User: One aspartate stands out on this target, at the end of an exposed, mostly hydrophobic loop: a charge beside greasy neighbours. The target is a sulfotransferase family protein from Nocardioides, and the sequence may be one domain of it.
Target sequence: MCPVMCFADRGFVFLSMPKAGSTALQKHFARHAMILFRQPPGMKHMSAVTFETVLAPWLERYGHPRSDYETMCLVRDPLERAMSWWRYRARPEAAGQPNWTGDLSFAEFADRLISGEVPLGTSSNFVTDAAGAVIVDRMYRYEHLEAATAWMAEQLGIAPPVLEPTNVSPARQGEMDAGTRARLEEHYARDLGLYESAL
The binder is a nanobody of 118 residues.
Starting binder sequence: QVQLQESGGGLVQPGGSLRLSCIASGRTSSILTIGWFRQVPGKERTFVSGINWRTDQTYYVNSVKGRFTISRDRAKNTVYLQMNSLKPEDTAVYYCAAYDRSLREYYWGQGTQVTVSS

Structure prediction before any mutation:
């Protein structure tokens, strides 16, 4: 799981959205970060609002004014992100934990997700402030990981890392019934728009 | 340090269209997004649409996606909101807003009334 990685001294901060991070980013970039939060999950997956209200003022006090850097994140297809969570929480190793999905079809899981019973926040909530405006400077599609790492490497003055191909499958229409897809697309309409506008 | 001037509000029938304009003047170097909020009396201002000032990425709240289009004219430092298929629930004061990432604060225009009524 990739953490938030702060490179404010080099002009950017990477925010790690749950189930939309990449282990490859941590592997190649963590050693260059001035700050890295490994635990707990709330700090590791610090939202844009939390960054702006908590960490950014602290960085400013120590010589890194907010105007000198960009925040960035990866944005994932919200249906793929939901499917990834459901598959991960269905693993036998997670049995007995509060969020285990092994007894749930994807359709049943989708009902709980739409009702707010699942602790998987939306991409929109991760990147917006309380007023609803997007406050992250730079967003890349999850499947455009090479473009994101090329940009990061340029800011750091290092050669772009060689990545293993990230197998980010497009939405698998055959794995999800049409009714469930339609309900999730309505629920995630804003997240879909964010994903479609991402770099 | 950013000043925002809106125009284009008015009274329109359901199904009609309006185009709002917002001219931004002053320093925009620390502005992340410029966009639109709306407010119904007795309620908080809520986000409608925004455009990233550097990348031109656009954002919409669910209730307006497909009906409203935000755009900008870089030469004129102007942001537009084209509002089509207007509904009575779109009735509100619309504010142009710019989010300043250095101050972590908004600059606001004065607002323009949009009324959708028979």
């Amino acid at each position: 799981m990739c953490p938030v990685m702060c490179f404010a001294d080099r002009g950017f901060v990477f925010l790690s959205m749950p189930k939309a991070g990449s282990t490859a980013l941590q592997k190649h970039f963590a050693r260059h970060a001035m700050i890295l939060f490994r635990q707990p999950p709330g700090m590791k997956h610090m939202s844009a609002v939390t960054f702006e209200t908590v960490l950014a003022p602290w960085l400013e006090r120590y010589g890194h004014p907010r105007s000198d850097y960009e925040t960035m994140c990866l944005v994932r297809d919200p249906l793929e992100r939901a499917m990834s969570w459901w598959r991960y929480r269905a693993r036998p190793e997670a049995a007995g934990q509060p969020n285990w999905t092994g007894d749930l079809s994807f359709a049943e899981f989708a009902d709980r997700l739409i009702s707010g019973e699942v602790p998987l926040g939306t991409s929109s909530n991760f990147v917006t402030d309380a007023a609803g405006a997007v406050i992250v400077d730079r967003m890349y599609r999850y499947e455009h990981l090479e473009a994101a790492t090329a940009w990061m490497a340029e800011q750091l003055g290092i050669a772009p890392p060689v990545l293993e191909p990230t197998n980010v499958s497009p939405a698998r229409q055959g794995e999800m019934d049409a009714g469930t897809r339609a309900r999730l697309e309505e629920h995630y309409a804003r997240d879909l728009g964010l994903y479609e506008s991402a770099l | 340090q950013v000043q925002l001037q809106e125009s284009g509000g008015g009274l329109v029938q359901p199904g009609g269209s309006l185009r709002l304009s917002c001219i931004a003047s002053g320093r925009t170097s620390s502005i992340l997004t410029i966009g639109w909020f709306r407010q119904v009396p007795g309620k908080e201002r809520t986000f409608v649409s925004g455009i990233n000032w550097r990348t031109d990425q656009t954002y919409y709240v669910n209730s307006v996606k497909g009906r409203f289009t935000i755009s900008r004219d870089r030469a004129k430092n102007t942001v537009y909101l084209q509002m089509n298929s207007l509904k009575p629930e779109d009735t509100a004061v619309y504010y142009c807003a710019a989010y300043d990432r250095s101050l972590r604060e908004y600059y606001w225009g004065q607002g323009t009334q949009v009324t959708v009524s028979s």
What does the starting design do around that aspartate?

Model: It is Asp137, numbering each chain sequentially from its first residue. Three binder residues meet it: Arg101 in CDR3 through a salt bridge, Asn52 in CDR2 through an H-bond to its backbone, and Leu32 in CDR1 through packing. Leu32 and Tyr99 also cover the target's Ile135, and Tyr59 reaches Val134. Around this centre, the binder's Arg104 pairs with Glu60, Arg54 with Glu70 and Lys65 with Glu196. Everything here is computed, structures and binding changes alike: a model judges predicted interfaces, and nothing has been measured.

User: Take Arg104 in CDR3 first. It lies against the target's Glu52 and forms a salt bridge with Glu60. What happens with the change R104L?

Model: There is a large predicted loss, so the starting design remains the parent. The model finds no placement for this variant that it trusts, which leaves no new contacts to read. A likely reason is that leucine carries no charge to answer Glu60.

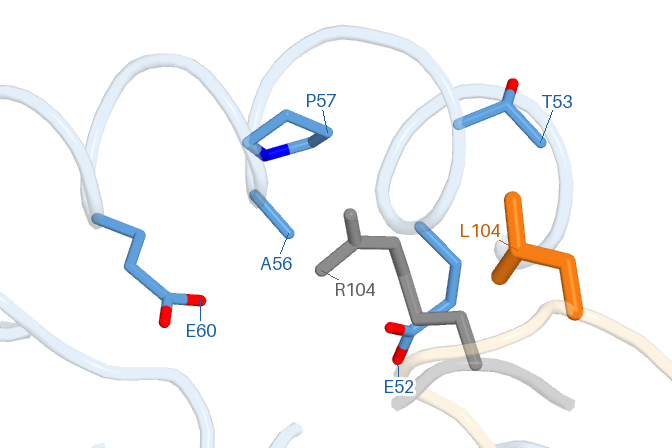
R104L, with the old side chain in gray, the new one in orange and the target's Glu52, Thr53, Ala56, Pro57 and Glu60 in blue. These views use one predicted model apiece and draw its polar contacts as dashes; the text follows the consensus of the predictions, so the two can differ.

User: Next is Y99W, also in CDR3. Tyr99 rests against the target's Ile135. Does a larger aromatic ring alter that?

Model: Predicted binding is improved, and Trp99 is carried forward into the new parent. The tryptophan keeps Ile135 and adds contact with Glu52, while the binder's Arg104 now also lies against the target's Arg66. The probable benefit is the larger aromatic surface, which covers more of the target.

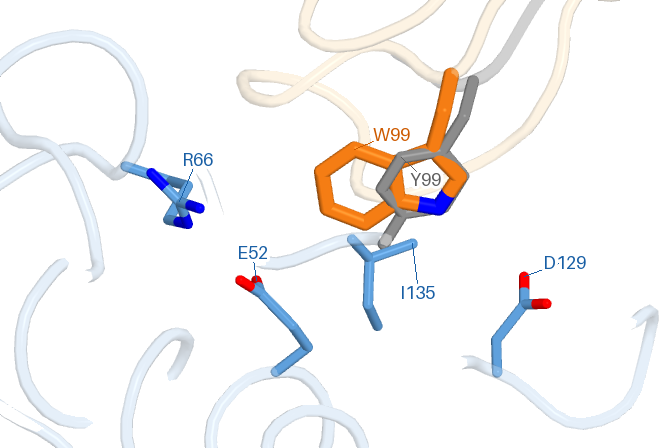
Y99W beside the target's Glu52, Arg66, Asp129 and Ile135.

User: Now CDR2, with Q57R in the Trp99 parent. What is Gln57 doing there?

Model: Its side chain makes an H-bond to the backbone of the target's Ser197. With arginine the modelled interaction gets stronger, a plain gain, and Arg57 joins Trp99 in the parent. Arg57 sits against Ser197 and Leu199 and makes its H-bond to the backbone of Ala198 instead. Elsewhere, the binder's Arg54 is no longer close to the like-charged Arg138, though Tyr106 loses its packing on Ala131. The longer side chain probably helps by reaching further along this edge of the target.

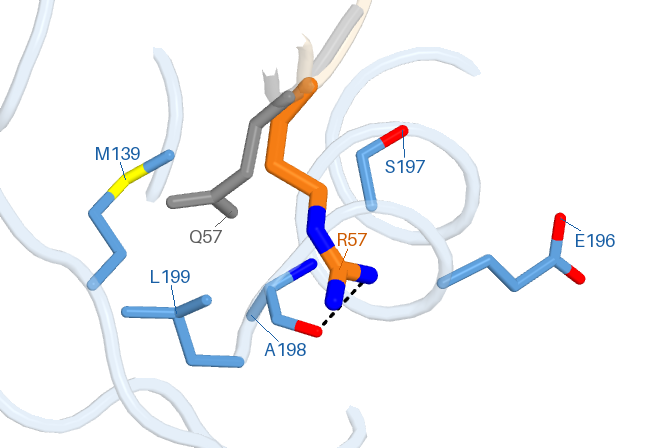
Q57R near the target's Met139, Glu196, Ser197, Ala198 and Leu199.

User: Back to Arg104, now in the updated parent. What does it hold, and how does R104M fare?

Model: It holds more than it did at the start: the salt bridge with Glu60, an H-bond to the backbone of Glu52, and packing against Glu52, Pro57 and Arg66. With methionine, predicted binding is sharply reduced, and the parent stands. Again the model offers no reliable placement. Methionine is long and flexible but uncharged, so length without charge is probably not enough here.

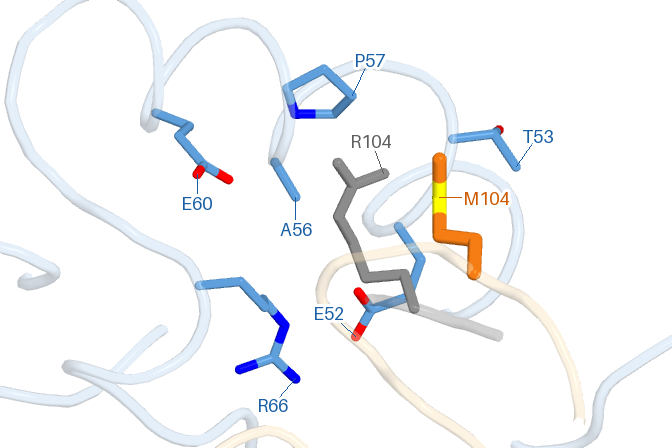
R104M with the target's Glu52, Thr53, Ala56, Pro57, Glu60 and Arg66.

User: Histidine can at least form H-bonds and sometimes carries a positive charge. What about R104H, against those same Arg104 contacts?

Model: The modelled interaction gets much weaker, and Arg104 stays. No trustworthy pose emerges, so there is nothing to say about what His104 touches. Histidine is shorter than arginine and often neutral, which likely makes it a poor partner for Glu60.

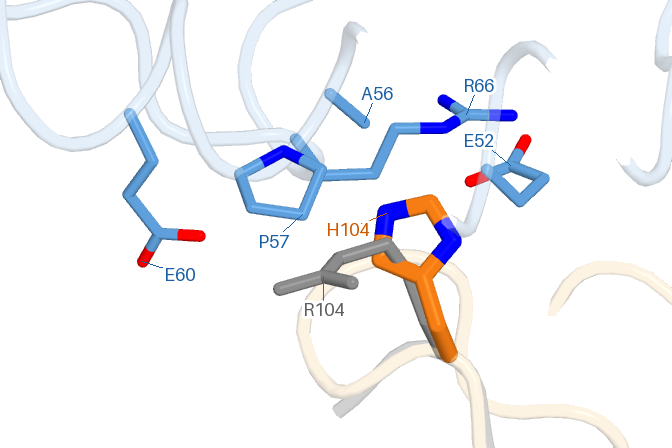
R104H laid onto the parent's pose, near the target's Glu52, Ala56, Pro57, Glu60 and Arg66.

User: And R104E, which reverses the charge at a position touching Glu52, Pro57, Glu60 and Arg66?

Model: Another large predicted loss; the parent is unchanged, and the model cannot place the variant with confidence. Glutamate would bring a negative charge towards Glu52 and Glu60, so repulsion is the likely problem. The target's Arg66 is nearby, but it evidently does not make up for that in the model.

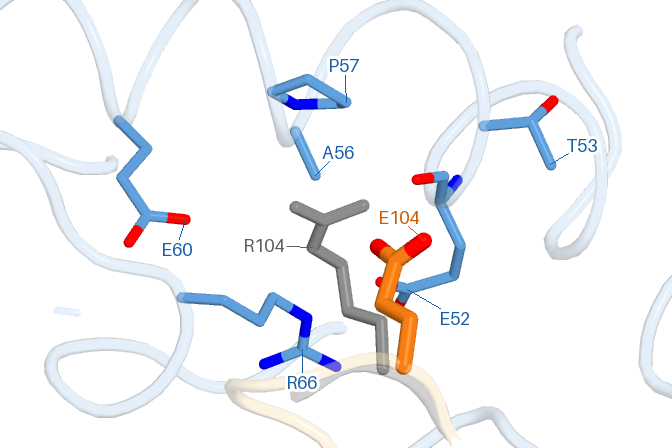
R104E laid onto the parent's pose, with the target's Glu52, Thr53, Ala56, Pro57, Glu60 and Arg66.

User: What about Ser102, two residues back in the same loop, changed by S102D?

Model: Ser102 has only a marginal contact with the target's Ser67. Even so, the aspartate variant takes a large predicted loss, and Ser102 is kept. The interface can no longer be placed reliably. Lost contacts cannot explain this, since there was so little to lose; the added negative charge is a suspect, but the model does not show how it would do harm.

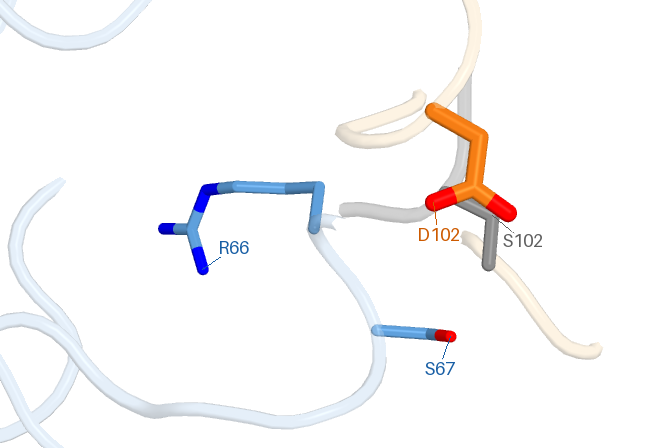
S102D beside the target's Arg66 and Ser67.

User: Then Trp99, which lies on Glu52 and Ile135 in the parent. How does W99H compare?

Model: Predicted binding is strongly reduced, so tryptophan stays. The model has no dependable pose for the histidine variant. Histidine is aromatic too, but smaller and more polar, and that probably suits the hydrophobic Ile135 less well.

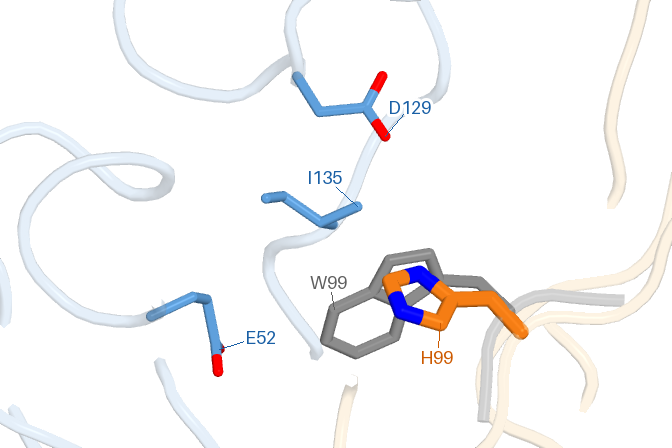
W99H laid onto the parent's pose, near the target's Glu52, Asp129 and Ile135.

User: W99V keeps the position hydrophobic but drops the ring. Does that preserve the contacts with Glu52 and Ile135?

Model: It does not, and the predicted loss is large; Trp99 remains in the parent. Val99 only grazes Asp129, Ala133 and Ile135, and the whole pose shifts. The binder's Asn52 gains an H-bond to Asp137 and Phe37 gains packing on Ala133, but Leu32 lets go of Val136 and Asp137. Valine is probably too small to fill the space that tryptophan occupies.

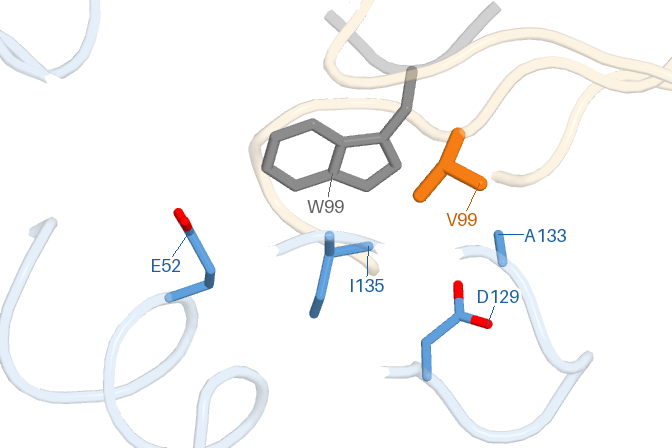
W99V with the target's Glu52, Asp129, Ala133 and Ile135.

User: Now N52L in CDR2. Asn52 makes an H-bond to the backbone of Asp137, which leucine cannot do. What is the result?

Model: A large predicted gain, so Leu52 enters the parent alongside Trp99 and Arg57. Leu52 gives up the H-bond and rests against the target's Val134. Around it, Thr55 now meets Arg138, and Arg57 adds an H-bond to the backbone of Ser197, although it also comes close to the like-charged Arg141. There are costs as well, including Leu32's contact with Val136. A hydrophobic side chain facing a hydrophobic valine is the likely advantage, though the shifts nearby may contribute.

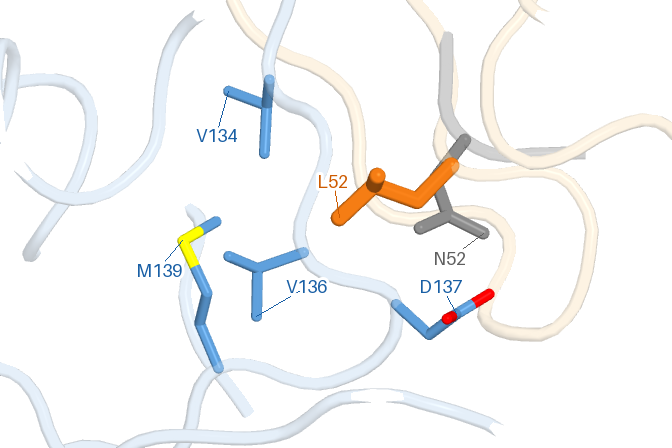
N52L near the target's Val134, Val136, Asp137 and Met139.

User: Arg54, also in CDR2, forms a salt bridge with the target's Glu70 and packs against it. What does R54N do?

Model: Predicted binding is essentially unchanged, so the parent keeps Arg54. Asn54 still reaches Glu70, now through an H-bond. That polar contact probably stands in for the salt bridge, which suggests a full charge is not essential at this spot.

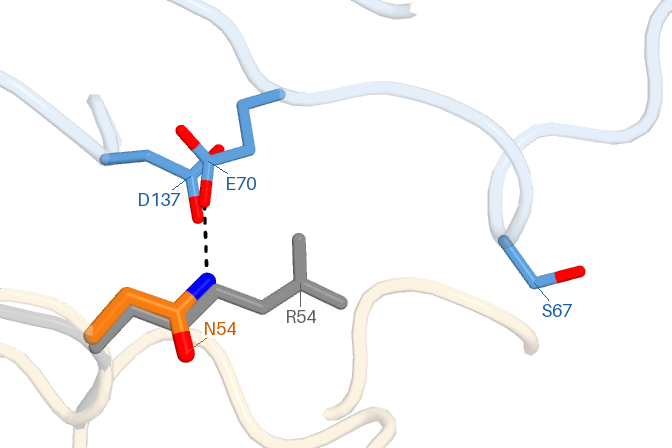
R54N with the target's Ser67, Glu70 and Asp137.

User: In CDR1, Leu32 covers Ile135 and Asp137. How does the variant L32E do?

Model: The modelled interaction gets far weaker, and Leu32 stays. No convincing placement is found. Glutamate would set a negative charge beside Asp137 and a polar group against Ile135, and either could be the cause.

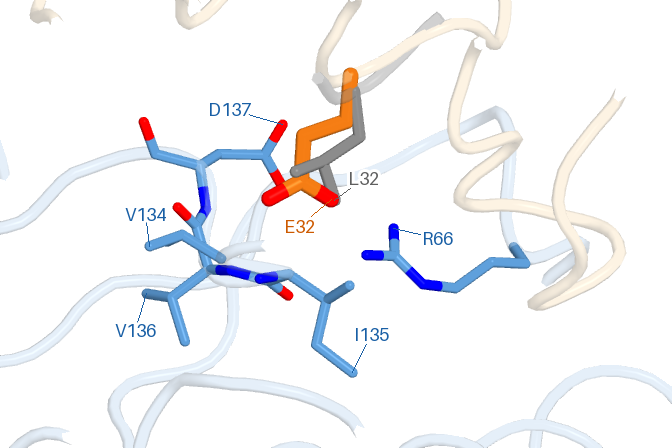
L32E laid onto the parent's pose, near the target's Arg66, Val134, Ile135, Val136 and Asp137.

User: Leu52 sits on Val134 in the current parent. Would L52F, larger and still hydrophobic, change the prediction?

Model: It does, for the worse: a large predicted loss, with Leu52 retained. Phe52 keeps Val134 and even adds Met139, so its own contacts do not explain the result. Nearby, Thr55 loses Arg138 and Leu199, Arg101 loses Ser67, and Arg54 ends up close to Arg138, a like charge. The bulkier ring may be disturbing its neighbours.

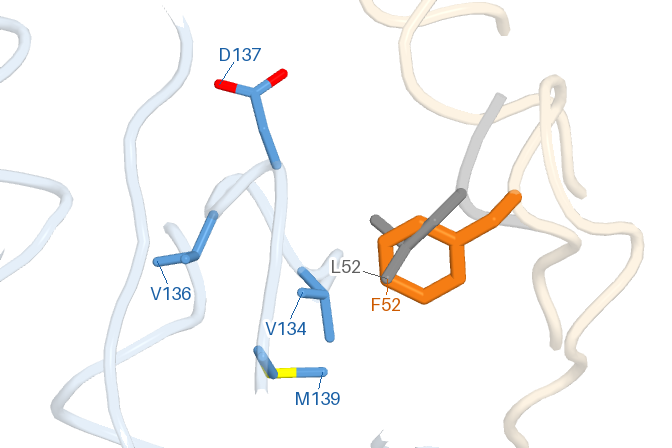
L52F beside the target's Val134, Val136, Asp137 and Met139.

User: Tyr59 touches Ala133, Val134 and Leu194, and makes an H-bond to the backbone of Val134. What does Y59A do to all that?

Model: Predicted binding drops steeply, and Tyr59 stays in the parent. The model no longer settles on a believable interface. Alanine has neither the ring nor the hydroxyl, so both the packing and the side-chain H-bond are presumably missed; this variant cannot separate the two.

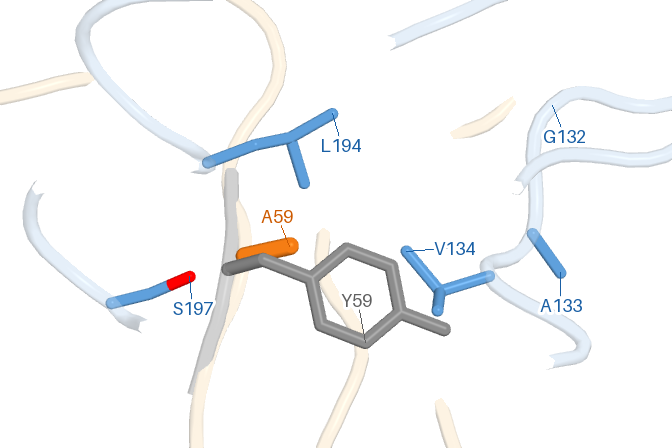
Y59A laid onto the parent's pose, with the target's Gly132, Ala133, Val134, Leu194 and Ser197.

User: Return to Ser102 and its slight contact with Ser67. How does S102A compare with the parent?

Model: It is about level, with no meaningful predicted change, and serine is kept. Ala102 makes the same slight contact with Ser67. The serine hydroxyl therefore seems to contribute little, and a small neutral residue is enough here.

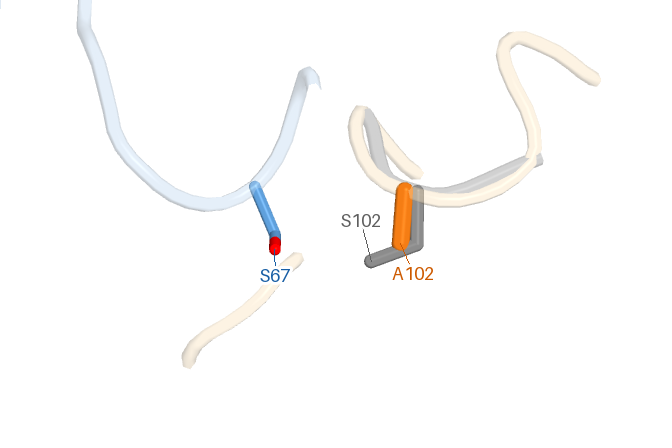
S102A next to the target's Ser67.

User: One more at Arg104: R104N. It is polar but uncharged, and replaces a residue bound to Glu60 and to the backbone of Glu52. Where does that leave the variant?

Model: With a large predicted loss; Arg104 is retained. This time there is a pose to inspect, but it has moved. Asn104 lies against Thr53, and Leu52 trades Val134 for Ile135. Leu32 leaves Asp137 for Glu52, and Arg54 loses its packing on Glu70. Asparagine is shorter and uncharged, so it probably cannot hold the binder where arginine does.

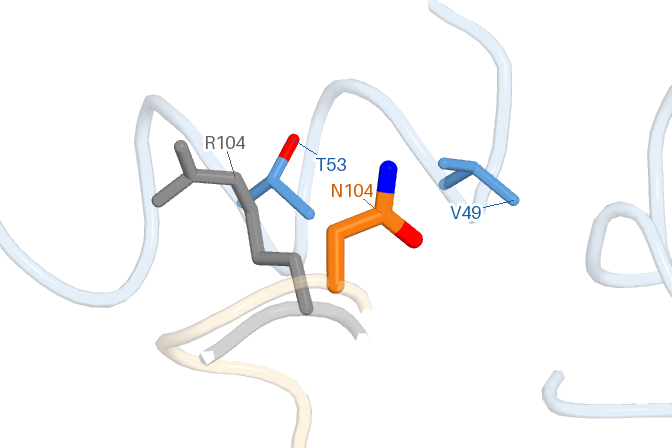
R104N in its new pose with the old binder laid over it, near the target's Val49 and Thr53.

User: Which design does that leave as the best overall?

Model: The parent carrying Y99W, Q57R and N52L, with a large predicted gain over the starting design and a confidently predicted interface.
Final binder sequence: QVQLQESGGGLVQPGGSLRLSCIASGRTSSILTIGWFRQVPGKERTFVSGILWRTDRTYYVNSVKGRFTISRDRAKNTVYLQMNSLKPEDTAVYYCAAWDRSLREYYWGQGTQVTVSS

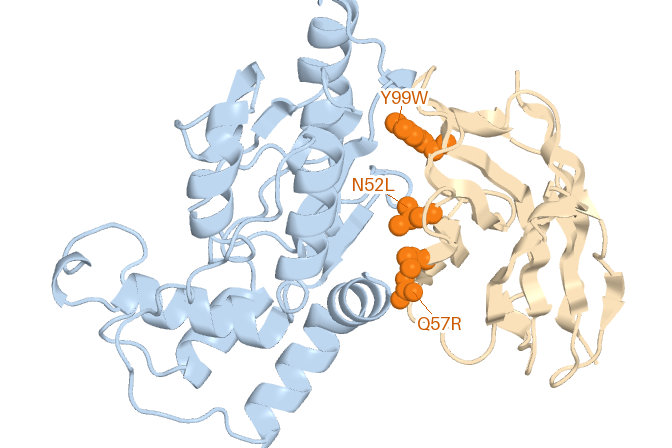
The whole final complex, with the target in pale blue, the binder in pale orange and the side chains that differ from the start as orange spheres.

User: So what does this target want from a binder?

Model: The predictions favor a long, positively charged side chain at 104, facing Glu60 and Glu52: leucine, methionine, histidine, glutamate and asparagine all lose heavily in place of arginine. At 99 they favor a large aromatic over Ile135, with tryptophan ahead of tyrosine, and histidine and valine far behind.

Along the target's hydrophobic loop, they favor leucine at 52 against Val134, ahead of both asparagine and the bulkier phenylalanine. They also favor keeping Leu32, where glutamate fails, and Tyr59, where alanine does. At 57, arginine is preferred to glutamine, reaching Leu199 and nearby backbone.

Two positions are more forgiving. Arg54 can become asparagine if a polar contact with Glu70 survives, and Ser102 can become alanine, though not aspartate. The salt bridges from Arg101 to Asp137 and from Lys65 to Glu196 look useful, but no variant tests them.

What to avoid, on these predictions, is new negative charge at 32, 102 or 104, lost bulk at 59 or 99, and extra bulk at 52. Whether any of these designs really binds is still unknown.